The target is a toxin from Cyanophyceae.

Target sequence: MSKEHRNVKLTLQAEEEFLEIYLYGKENWGKERAELFIIALYERFRLLCNNPEIGRKRDEFYPGCRSWIFENYVIFYQIKDTELEIIGVIHGSKDINLSR

Starting minibinder sequence: MEEKKKKIKQYKELARFIMRIVFDLMNEAEERGEKEVSPEFEKFIRALFKLALDILDKADELQ

All the structures here, and all the changes in binding, come from a computer model judging predicted interfaces, and none of them is measured.

We begin with N27R. Asn27, in the binder's first helix, rests against the target's Asn7 and hydrogen-bonds to the backbone of its Val8 and to its Arg46. Computed binding goes down. The arginine cannot be placed with confidence, so we have no new contacts to read, but a long, positive side chain probably fits poorly beside the target's Arg46. We keep the starting design.

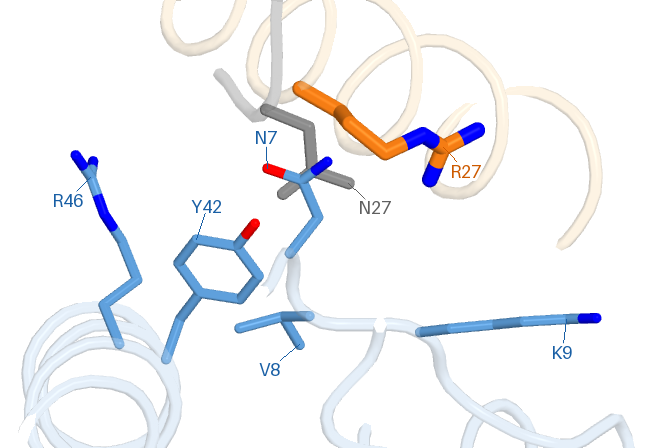
N27R, with the old side chain in gray, the new one in orange, and the target's Asn7, Val8, Lys9, Tyr42 and Arg46 in blue. Only one of the repeated predictions is pictured each time, with dashes for its possible hydrogen bonds; only those that persist from model to model count as bonds in the text.

Now take D57M, in the second helix. The binder's Asp57 hydrogen-bonds to the target's Tyr22 and forms salt bridges with its Lys26 and Lys31. Predicted affinity falls sharply, and the mutation is dropped. The methionine's position is also uncertain. My guess is that a long, greasy side chain is awkward among these polar groups, so the cost may go beyond the lost bonds.

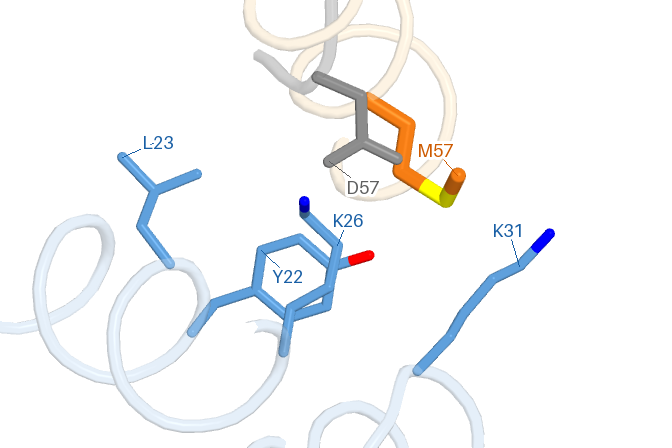
D57M beside the target's Tyr22, Leu23, Lys26 and Lys31.

Back in the first helix, M19V changes a methionine lying against the target's Phe18 and Leu19. This mutant is superior by the score and becomes the running best. Valine touches only Phe18, so added contact is not the explanation. Perhaps a compact hydrophobic side chain settles here more easily than a long, flexible one.

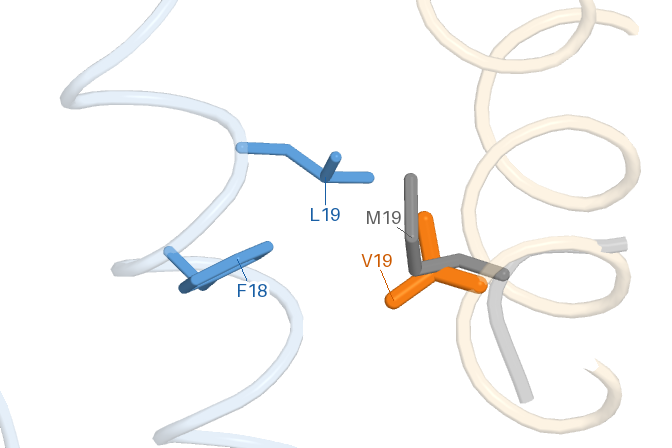
M19V with the target's Phe18 and Leu19.

The next mutant combines V19E and D57E. The binder's Val19 touches the target's Phe18, while Asp57 bonds to the target's Tyr22, Lys26 and Lys31. Computed binding goes down, and neither mutation is kept. Glu19 lies against the target's Glu15, Phe18 and Leu19, putting a negative charge by hydrophobic groups and another acid. Glu57 still bonds to Tyr22 and Lys31, but both it and the binder's Asp60 are left without a salt bridge to Lys26. Either mutation could be responsible.

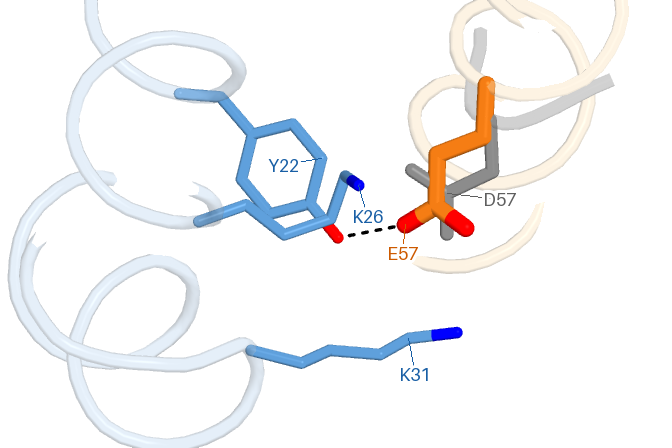
D57E with the target's Tyr22, Lys26 and Lys31.

N27Q lengthens the binder's Asn27, which in the running best touches the target's Asn7 and bonds to the Val8 backbone. The result is inferior by the score, so asparagine stays. Glutamine retains those contacts and adds hydrogen bonds to the target's Asn7 and Arg46, which leaves the loss unexplained by contacts. Since arginine and glutamine are both longer than asparagine, I suspect that length matters here.

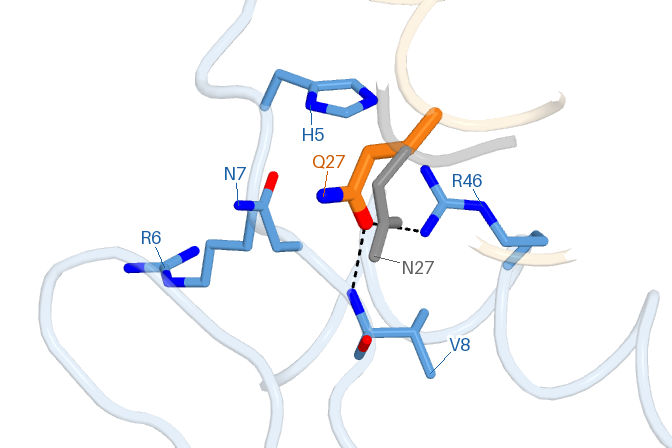
Glutamine and asparagine compared in N27Q, near the target's His5, Arg6, Asn7, Val8 and Arg46.

What about F49V? Phe49, in the binder's second helix, nestles against the target's Phe18, Ile38 and Tyr42. Predicted affinity falls, and we keep the phenylalanine. Valine only grazes the target's Ile38 and Ile39 and reaches neither aromatic ring. This hydrophobic patch seems to need a large side chain to cover it.

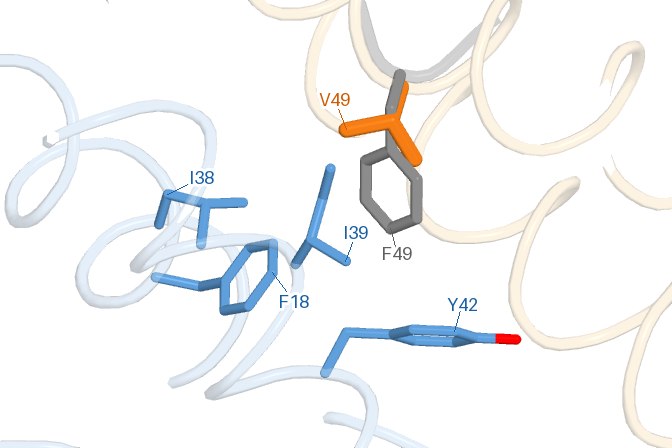
F49V among the target's Phe18, Ile38, Ile39 and Tyr42.

With M26D we change a first-helix methionine whose partner is the target's Tyr42. Computed binding goes up, and Asp26 joins Val19 in the running best. The aspartate stays against Tyr42, hydrogen-bonds to it, and forms a salt bridge with the target's Arg46. A tyrosine hydroxyl and a positive arginine make natural partners for a carboxylate, which probably accounts for the gain.

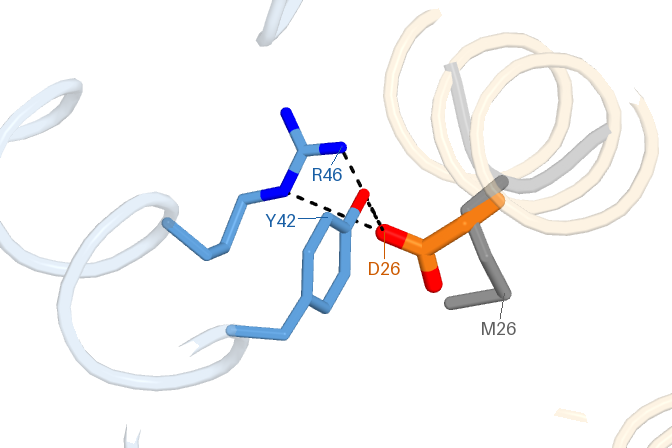
M26D facing the target's Tyr42 and Arg46.

Further along that helix comes E31H, where the binder's glutamate leans on the target's His5. Predicted affinity hardly moves, so the mutation is not carried forward. Histidine holds the contact and adds a hydrogen bond to His5, while the binder's Phe23 picks up the target's Val8 and Phe45. A hydrogen bond to a loop at the edge of the site may be worth little when water can supply one too.

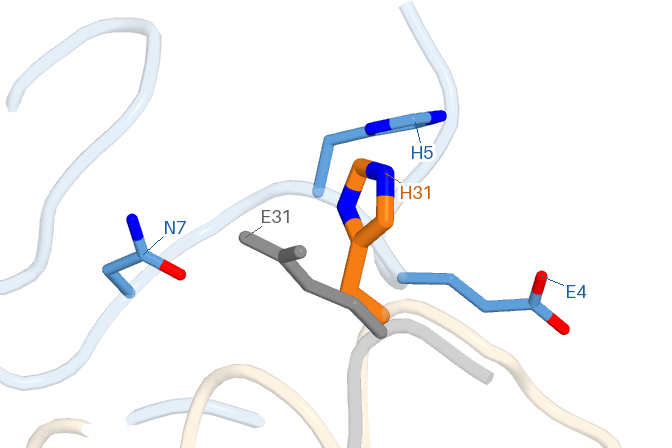
E31H near the target's Glu4, His5 and Asn7.

E30Q and L56I arrive together. Glu30, in the binder's first helix, lies against the target's Arg46, and Leu56, in the second, meets the target's Leu19, Tyr22 and Leu23. The pair is superior by the score, and both enter the running best. Each new side chain keeps its predecessor's partners. Elsewhere, the binder's Val19, Arg20 and Phe23 gain contact with the target's Leu19, Glu15 and Val8, respectively, while the binder's Arg16 leaves Leu19. A subtle repacking may be the reason, but we cannot credit either mutation alone.

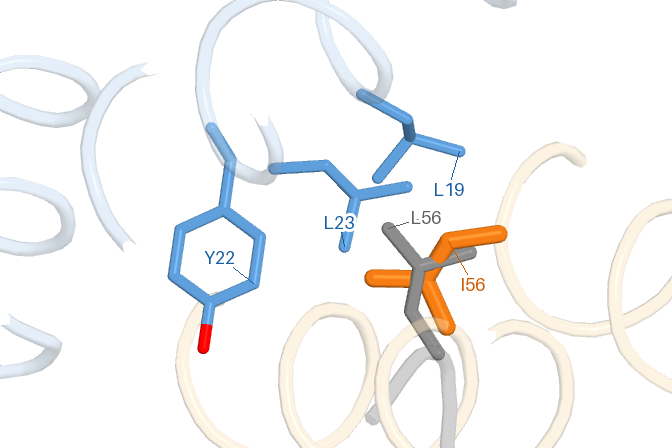
L56I against the target's Leu19, Tyr22 and Leu23.

K5E reverses a charge early in the binder's first helix, at a lysine with no lasting contact with the target. Computed binding stays about level, and we keep Lys5. The glutamate finds no partner either, so this position is probably too far from the interface for its charge to matter.

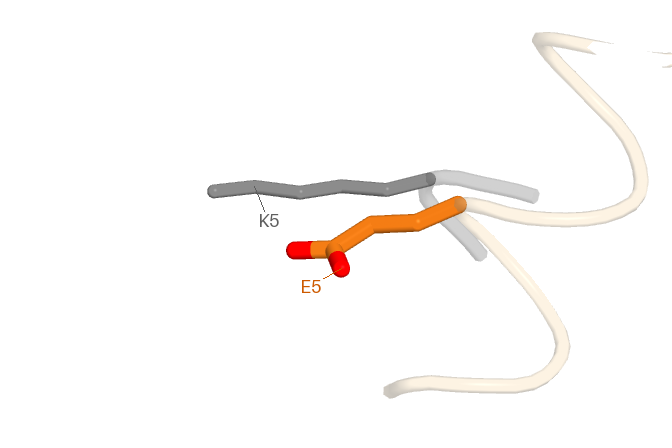
K5E, with no target residue near enough to draw.

We return to the binder's Asp57 with D57T. The aspartate still has its hydrogen bond to the target's Tyr22 and its salt bridges to Lys26 and Lys31. The mutant is about equal by the score, and Asp57 remains. Threonine merely touches Lys26, giving up all those bonds, and the binder's Asp60 loses its bridge to that lysine as well. So the bonds look dispensable, and methionine's trouble more likely came from its length or greasiness.

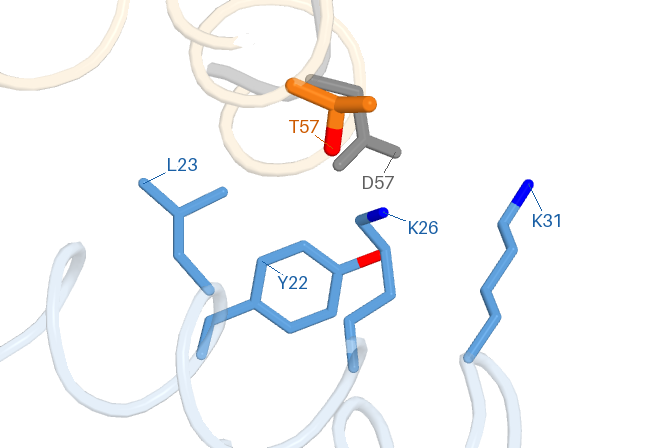
D57T alongside the target's Tyr22, Leu23, Lys26 and Lys31.

E31S shortens the binder's Glu31, the neighbor of the target's His5. There is no real change in predicted affinity, and the running best stands. Serine only brushes His5. With a stronger and a weaker contact giving the same result, this position appears to contribute little.

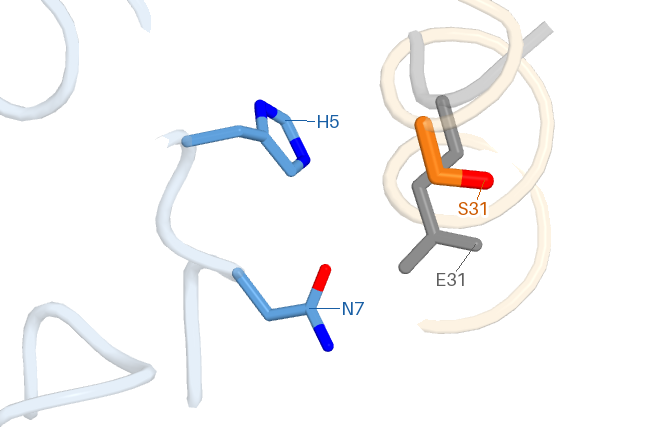
E31S by the target's His5 and Asn7.

Consider F23I. Phe23, in the binder's first helix, spreads across the target's Val8, Leu10, Phe18, Tyr42 and Phe45. Predicted affinity rises, and this mutant takes over as the running best. Isoleucine holds on to Val8, Leu10 and Tyr42 but lets go of both phenylalanines. The contacts alone do not explain the gain, though a smaller hydrophobic side chain may fit this pocket with less crowding.

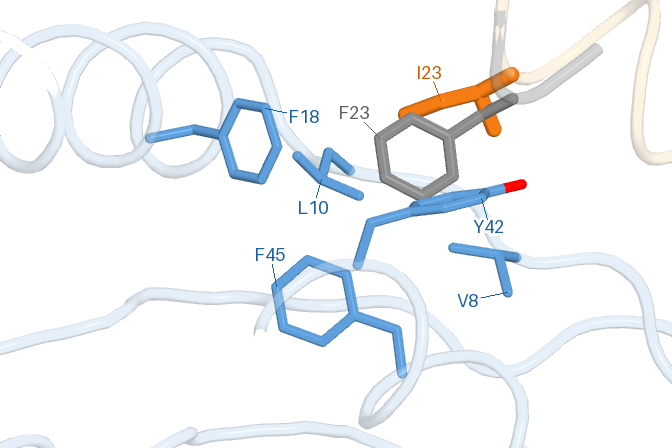
F23I amid the target's Val8, Leu10, Phe18, Tyr42 and Phe45.

E13A trims a first-helix glutamate that has no steady partner on the target. Computed binding is essentially unchanged, so Glu13 stays. Alanine also stands clear of the target. The binder's Arg16 gains contact with the target's Glu16 and Leu19, and its Phe49 slips off the target's Ile39, shifts that are apparently minor or cancel out.

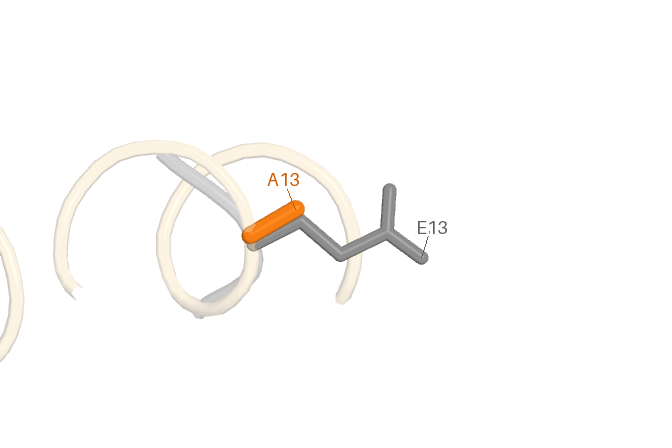
E13A, without any target residue close enough to show.

In the second helix, D60K changes an aspartate that touches the target's Leu23 and forms a salt bridge with its Lys26. By the score it is a tie, and we retain Asp60. Lysine still touches Leu23 but pairs with the target's Glu27. With both charges on offer nearby, the binder has plausibly traded one salt bridge for a similar one.

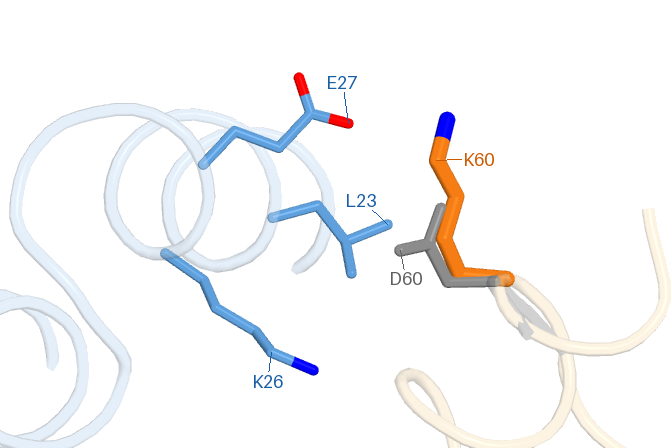
D60K with the target's Leu23, Lys26 and Glu27.

V37P alters a valine in the binder's loop, which makes no persistent contact with the target. Predicted affinity holds steady, and the mutation is left behind. Proline stays away from the target too, and the loop seems to accept its rigid ring.

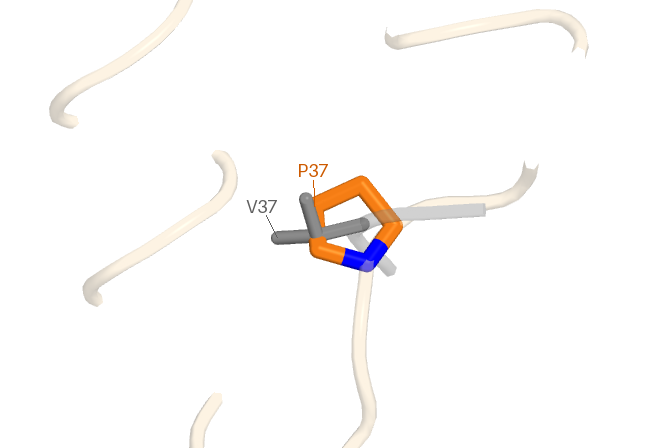
V37P, where no target residue lies within drawing range.

D60M revisits the binder's Asp60, with its contact to the target's Leu23 and its salt bridge to Lys26. Computed binding is much the same, so the running best is unchanged. Methionine keeps only the Leu23 contact, and the binder's Lys50 loses both a bridge to the target's Glu35 and an unfavorable closeness to its Lys31. Negative, positive and neutral side chains all fare alike at position 60, suggesting that charge is unimportant there.

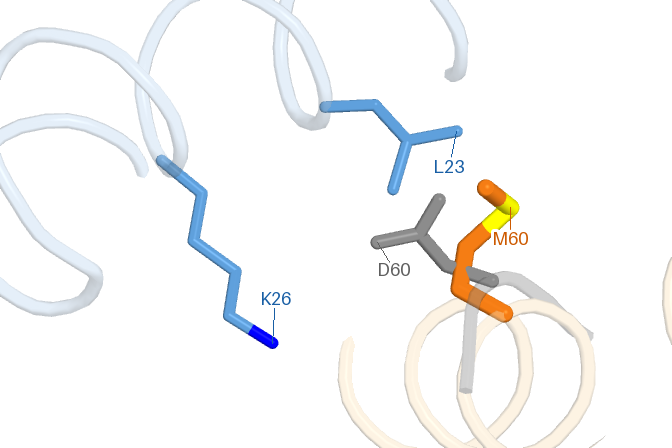
D60M next to the target's Leu23 and Lys26.

The best design overall is therefore the mutant carrying M19V, F23I, M26D, E30Q and L56I. Its predicted affinity is far above that of the starting design, and its interface is modelled with confidence.

Final sequence: MEEKKKKIKQYKELARFIVRIVIDLDNEAQERGEKEVSPEFEKFIRALFKLALDIIDKADELQ

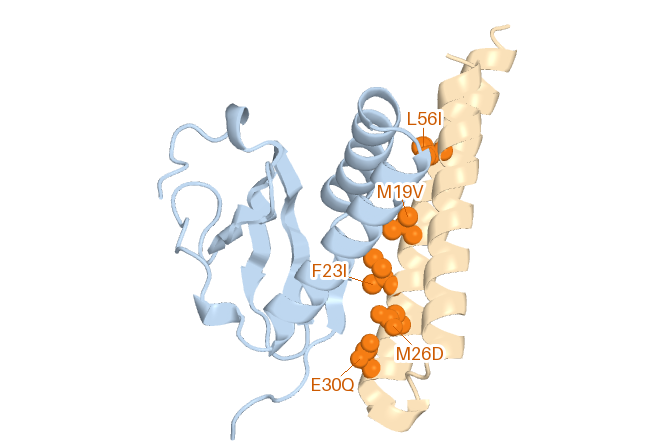
The whole final complex, with the target in pale blue, the binder in pale orange, and the side chains that differ from the start as orange spheres.

So what does this target want? The predictions favor a hydrophobic center with each side chain sized to its place. That means a compact valine at binder position 19 against the target's Phe18 and Leu19, isoleucine at 23 against its Val8, Leu10 and Tyr42, and a large ring at 49 against its Phe18, Ile39 and Tyr42. Isoleucine at 56 covers the target's Leu19, Tyr22 and Leu23, though its benefit is seen only together with Gln30.

Beside that center, they favor short polar side chains: aspartate at 26 for the target's Tyr42 and Arg46, and asparagine at 27 for its Val8 backbone and Arg46. At 57, facing the target's Tyr22 and lysines, aspartate and threonine serve about equally. The binder's Arg16 and Arg20 pair with the target's Glu15, but their importance is untested. Binder positions 5, 13, 31, 37 and 60 tolerate the mutations tried.

What the predictions advise against is lengthening the side chain at 27, shrinking the ring at 49 to a valine, placing methionine at 57, or introducing glutamates at 19 and 57 together.